User: What is the target, and where does the antibody sit on it?

Reply: The target is the osmotically inducible protein OsmC from Synechococcales, possibly a single domain of it. The site is mostly a surface of beta strands, with a neighboring loop and part of a helix. The structures and all effects on binding described here are computational predictions, not laboratory measurements.

User: Here are the sequences, each chain numbered sequentially rather than by an antibody scheme.

Target: MTSRTFQFRLRSSQGGPELTSQSVELERLSEEGDWQPQNPSLSTPPFRLHLIALLLCLHVHLISEARERQIPLQQVLADLSVTVSNSWDLEAVVAAFQLRLDPGASAEARAHASDEAIGAMRQRMQHSPVPRNRPAAVPMTLTIALQN

Starting Fv: VH: DVQLQESGPSLVKPSQTLSLTCSVTGDSIRAGFWSWIRKFPGNRLEYMGYVSGEGLTLYNPSLKSRISITRDTSKNQYYLDLNSVTTEDTATYYCANELLDYWGQGTLVTVSA VL: DIVLTQSPATLSVTPGNSVSLSCRASQSISNDLHWYQQKSHESPRLLIKAASTRNSGIPSRFSGSGSGTDFTLSINSVETEDFGMYFCQQTYNVPFTFGGGTKLEIK

Computed backbone of the complex, before any changes:
């Protein structure tokens, strides 16, 4: 009955036509309500590593899809919420990505981020290795929104 | 136990802004995603949008020019503002958590002159 | 927008009999389909998530099946408390959409 929620957020920035990562910051919401930087290591609880892997896999594939489609991506903001039972069973995964395009990009370049492209990217991200290998009974809701 | 409760006016005049509050108890809205859904006469449900604990939003495109969903984590409340309402916005409005497994009781809002 | 078409619109059943409710999506939505029950004067209640997984506390007489475009909610041996509205919902693409509902009523 008593579920608990793990909350992570990610912020990254990209530059150039290859969308080279300039920064990637990952944080977890503590029980005290503070965002704590995450620096995964061999001492990180394995279940937390699993949850981090979900978010990072989605992010890596988002960047790859945006690069292939020549989307002028400048910044990514993401939230991941994972609901877990008392017995450590996953119950649900919800991820939301907000994309900010380079304000200096041409109208033609910005048009690469069409609704159809975003939908295709979302499907490829859900099909990426870590998300696709979650148990079939665990729903994943993934949304991508353009900001600006 | 998570509880959600809607509050706000039950009658709104056309062209005004419909404003509702969802008060959440039993959990913090700093985590998760917090939704508004409405049910029209005739049993049609419409997902309106969400706000995340850190303020990221997503709106149903059909409402995008009129809708705003915000939150105040210090009050553990989140809000719906729907601008320029018409009689077609008459509905029962629900707040719900991200999994839609905890819902408020719903509040009927009638738009009428 | 992904349209979910529920059928039948109304289903009359004698308690003790079994029923199946249909939800058809206008495109493949994998298993991102969820079922809700709403009784008169109550809020919706999540029954089935991810097409086939019962939510916590839901009686075993409720089951879900299907993937892609065709989904079914089955209720074995309907009880009097089961009468009300049933909705399907997809979370595959934005905007998330609901079906038009099936009313389950006593025959």

How do they meet?

Reply: VH covers the strands. Its F33 lies against target D79, S81, V94 and A96, while its CDR-H2 surrounds target D79. VL meets the target's loop at A136 to P139, its helix at R122 and Q123, and its strand at T141 and T143.

User: What does VL T53->I do?

Reply: Predicted affinity falls. In CDR-L2, T53 touches target A137 and hydrogen bonds to its backbone. Isoleucine is larger and has no hydroxyl, so it may fit poorly against this loop, but the mutant cannot be placed reliably enough to tell. The starting design stays.

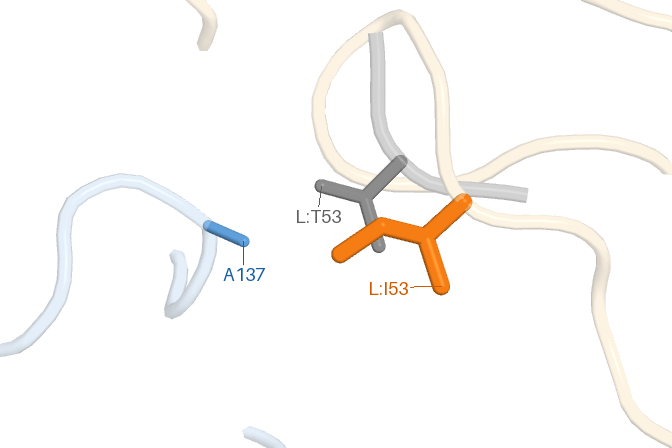
VL T53->I beside target A137, with the old side chain gray, the new one orange and target residues blue. Only one of the repeated predictions is pictured each time, with dashes for its possible hydrogen bonds; the discussion ignores those that don't recur across predictions.

User: And VH E98->Q?

Reply: Predicted binding is improved. E98, in CDR-H3, hydrogen bonds to target S81 and rests against V94. Glutamine keeps both contacts and also bonds to target T83. Its neutral amide can donate as well as accept hydrogen bonds, which probably suits these uncharged hydroxyls. VL Y92 and N93 also gain hydrogen bonds to target Q123. This becomes the best design so far.

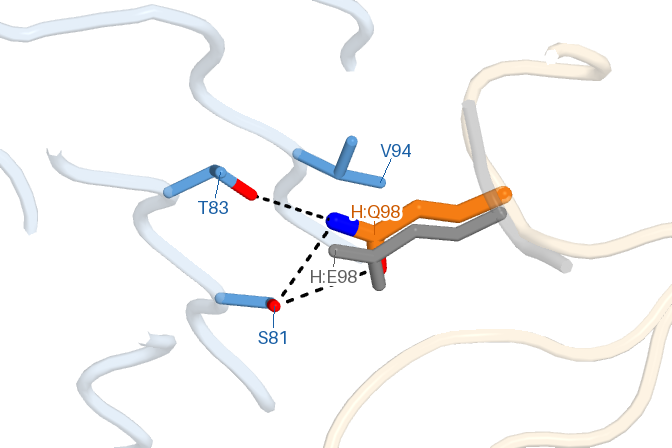
VH E98->Q with target S81, T83 and V94.

User: What about VH S52->D on that background?

Reply: The predicted effect is strongly negative, and the mutation is dropped. S52, in CDR-H2, hydrogen bonds to target D79. No reliable pose emerges for the mutant, but replacing a small hydroxyl with a carboxylate beside another carboxylate plausibly causes repulsion.

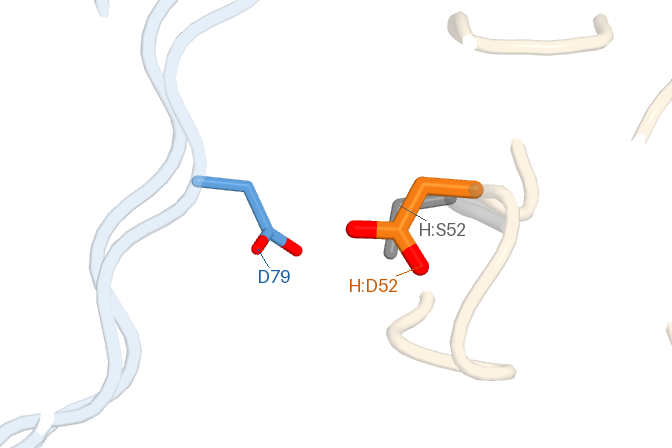
VH S52->D with target D79.

User: How do VH L58->N and VL A50->W fare together?

Reply: The pair is predicted to be very damaging, so neither is kept. VH L58, in CDR-H2, lies against target T143, and VL A50, in CDR-L2, against target P139. Asparagine gives up nonpolar surface, and tryptophan may be too large beside the loop. The mutant's pose is uncertain, and either mutation could be responsible.

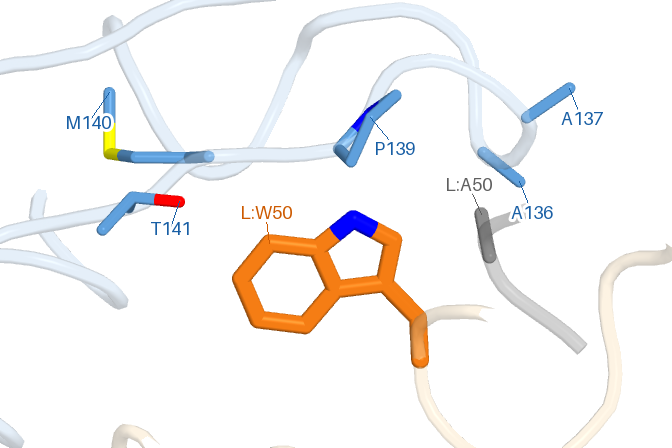
VL A50->W by the target stretch from A136 to T141.

User: What happens with VL V94->F?

Reply: Predicted affinity rises. Both side chains touch target T143 from CDR-L3, but the ring may cover it more fully. VH L58 now reaches target A145, while VL Y92 loses its backbone hydrogen bond to target Q123. F94 joins VH Q98 in the best design so far.

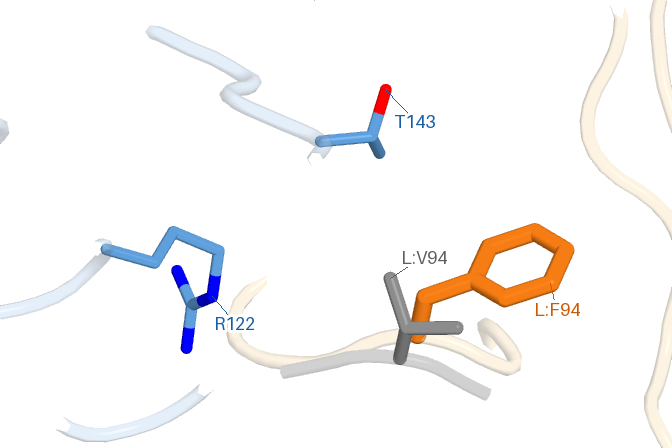
VL V94->F with target R122 and T143.

User: Take VL S30->D with VL T53->G.

Reply: Together they are expected to enhance affinity, and both are carried forward. S30, in CDR-L1, has no lasting contact, whereas D30 hydrogen bonds to H127 on the target's helix. G53 only grazes target A137, which threonine lay against, and VL A50 takes up that contact. VL D32 also gains a hydrogen bond to target Q126. Aspartate may anchor the helix while glycine makes room for the loop, but their contributions cannot be separated.

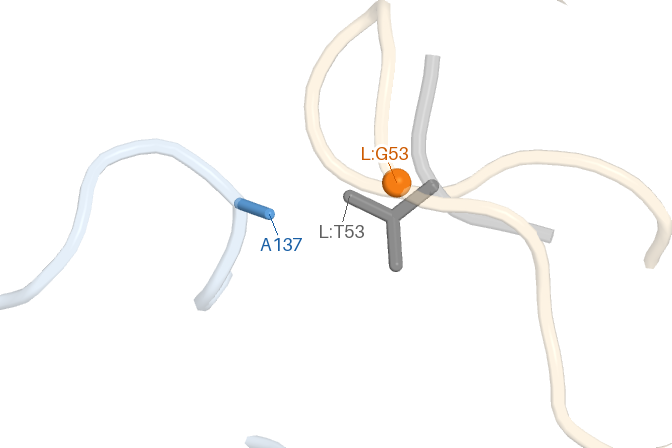
VL T53->G with target A137.

User: What about VH S52->Y with VL F94->Y?

Reply: Predicted binding is sharply reduced, and neither is adopted. VH Y52 trades serine's hydrogen bond to target D79 for one to target Q98, and lies against D79 and A96. VH F33 loses contact with target D79, VH Y50 with A96, and VH R30 with the G33 backbone. Meanwhile VL Y94 has little of phenylalanine's contact with target T143. Crowding in CDR-H2 is plausible, though this mutant alone cannot assign the loss.

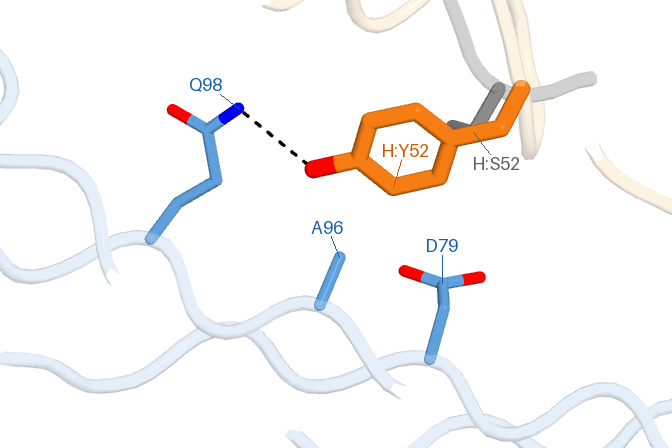
VH S52->Y with target D79, A96 and Q98.

User: And VL T91->L?

Reply: It is expected to reduce affinity, so threonine stays. T91, in CDR-L3, just brushes target T141, and leucine makes only glancing contact with T141 and M140. These contacts do not explain the decline.

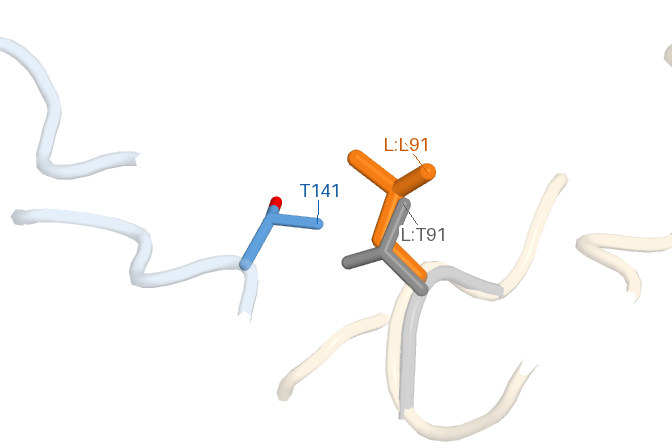
VL T91->L with target T141.

User: How does VH F33->Y do?

Reply: The predicted effect is negative. The CDR-H1 ring still touches target V94 and A96 but leaves D79 and S81. VH S52 and L56 also lose their contacts with target D79, and VH Y50 with A96, although VH Q98 gains a hydrogen bond to target S81. The added hydroxyl seems to shift a closely fitted ring and its neighbors. Phenylalanine remains.

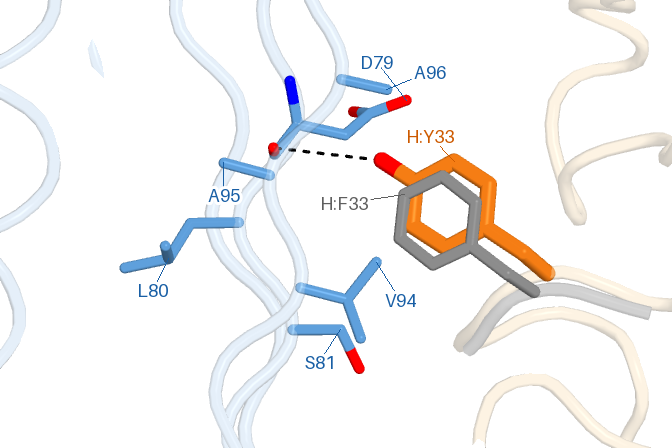
VH F33->Y with target D79 to S81 and V94 to A96.

User: What does VH S52->Y do alone?

Reply: Predicted affinity falls steeply, so serine is retained. Tyrosine again lies against target D79 and A96 and bonds to target Q98, giving up the hydrogen bond to D79. VH R30, F33 and Y50 lose the same contacts as before. This mutation is therefore enough for a large loss, leaving the effect of VL F94->Y unresolved. Together with the aspartate result, it suggests that VH position 52 needs a small, neutral hydrogen bond donor.

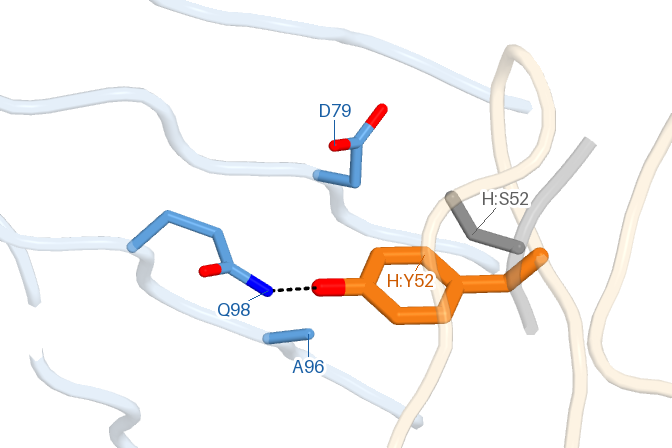
VH S52->Y alone, with target D79, A96 and Q98.

User: And VL G53->I?

Reply: This is predicted to be damaging, and glycine stays. Isoleucine makes fuller contact with target A137, but VL A50 loses that residue. VL K49, in the framework, loses both its contact with target P139 and its hydrogen bond to the E91 backbone. Isoleucine has now fared worse than both threonine and glycine here, perhaps because its bulk holds the neighbors off the target.

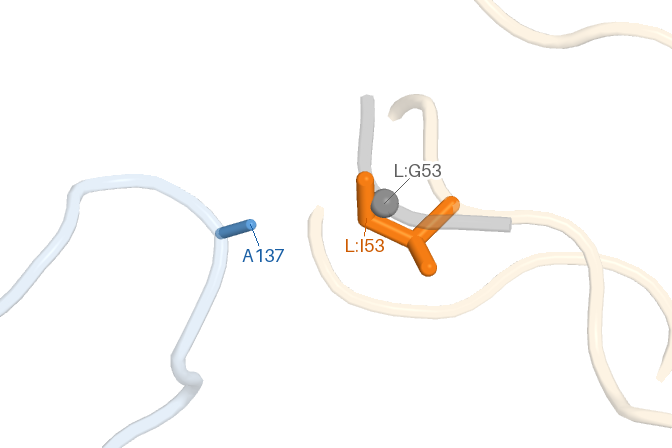
VL G53->I with target A137.

User: What about VH L56->K?

Reply: Predicted binding is essentially unchanged. Lysine keeps leucine's CDR-H2 contacts with target L77, D79 and Q98 and adds a salt bridge to D79, while VH L99 gains contact with target T83. However, VH S52 loses its hydrogen bond to target D79, VH R30 its bond to G33, and VH Y50 its contact with A96. The gains and losses apparently cancel, and leucine stays.

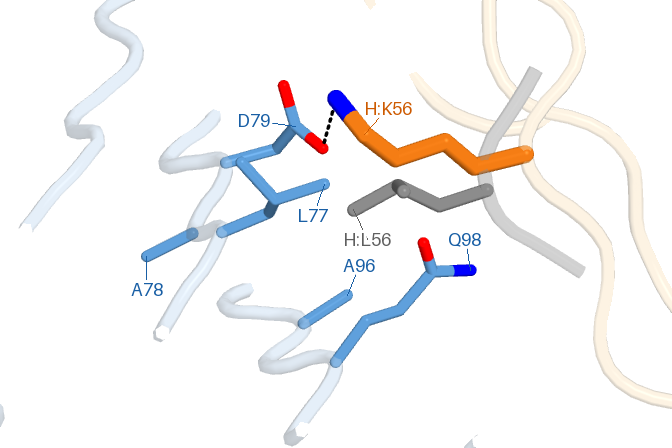
VH L56->K with target L77, A78, D79, A96 and Q98.

User: How does VH E54->Y fare?

Reply: It is predicted to be tolerated, with no clear gain. E54, in CDR-H2, forms a salt bridge with target R9, hydrogen bonds to W35 and sits against D79. Tyrosine gives up those bonds, spreads over target R9, L10 and L77 to D79, and bonds to D79 through its own backbone. VH A31 and F33 gain contact with target W35 and A95 respectively, while VH L56 loses D79. The new contacts may simply replace the old, and the best design so far stands.

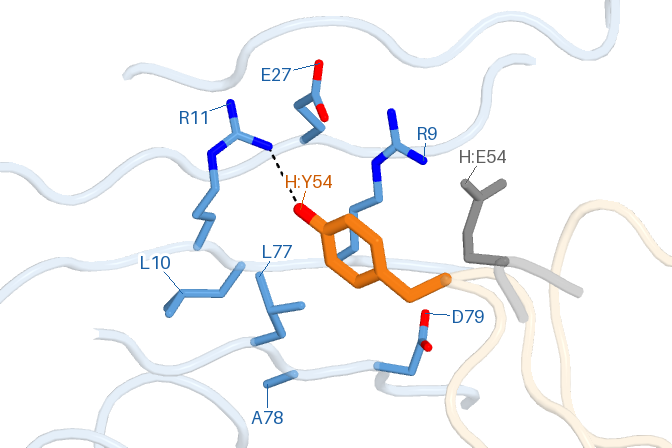
VH E54->Y with target residues including R9, L10, L77, A78 and D79.

User: And VH E54->S?

Reply: Serine is predicted to be advantageous and is kept. It gives up the salt bridge to target R9 and the hydrogen bond to W35, but still touches W35 and bonds to target D79 through both backbone and side chain. VH Y50 and L58 lose packing against target T143 and A145 respectively. Tyrosine also removed the negative charge beside D79 without a net gain, so the likelier advantage is a small hydroxyl placed to bond with it.

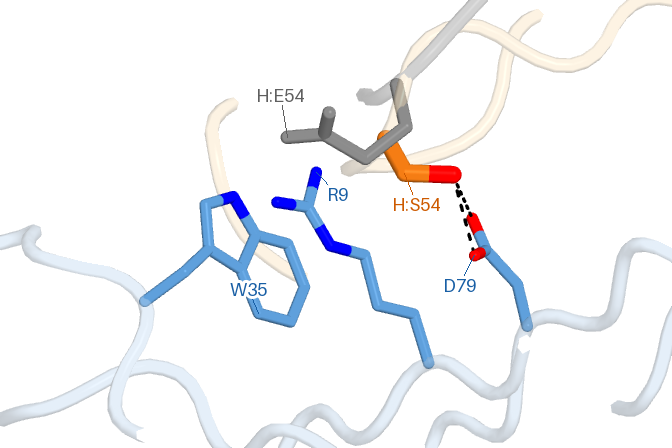
VH E54->S with target R9, W35 and D79.

User: Which design is best overall?

Reply: The one carrying VH E54->S and E98->Q with VL S30->D, T53->G and V94->F. Its predicted binding is greatly improved over the start, and its interface is modelled with confidence.

Final Fv: VH: DVQLQESGPSLVKPSQTLSLTCSVTGDSIRAGFWSWIRKFPGNRLEYMGYVSGSGLTLYNPSLKSRISITRDTSKNQYYLDLNSVTTEDTATYYCANQLLDYWGQGTLVTVSA VL: DIVLTQSPATLSVTPGNSVSLSCRASQSIDNDLHWYQQKSHESPRLLIKAASGRNSGIPSRFSGSGSGTDFTLSINSVETEDFGMYFCQQTYNFPFTFGGGTKLEIK

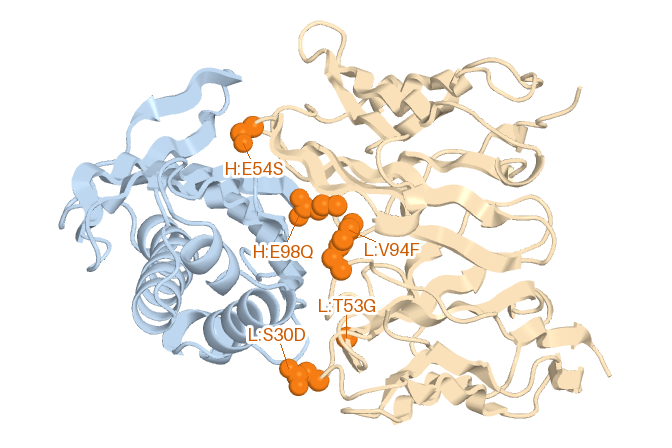
The whole final complex, with the target pale blue, the binder pale orange and side chains that differ from the start as orange spheres.

User: What does this target want from a binder?

Reply: On the strands, the predictions favor small hydroxyl side chains at VH 52 and 54 to bond with target D79, phenylalanine at VH 33 over target V94 and A96, and a neutral amide at VH 98 for target S81 and T83. VH 56 accepts leucine or lysine. Around target T141 and T143, they favor threonine at VL 91 and phenylalanine at VL 94, alongside the unvaried VL F96 and VH Y50.

At the helix and loop, they favor aspartate at VL 30, facing target H127, paired with glycine at VL 53, where VL K49 and A50 lie close to the target's loop.

They argue against an acid or a large ring at VH 52, tyrosine at VH 33, isoleucine at VL 53, leucine at VL 91, and VH N58 combined with VL W50. A new contact or salt bridge offers little predicted benefit when neighboring residues lose theirs.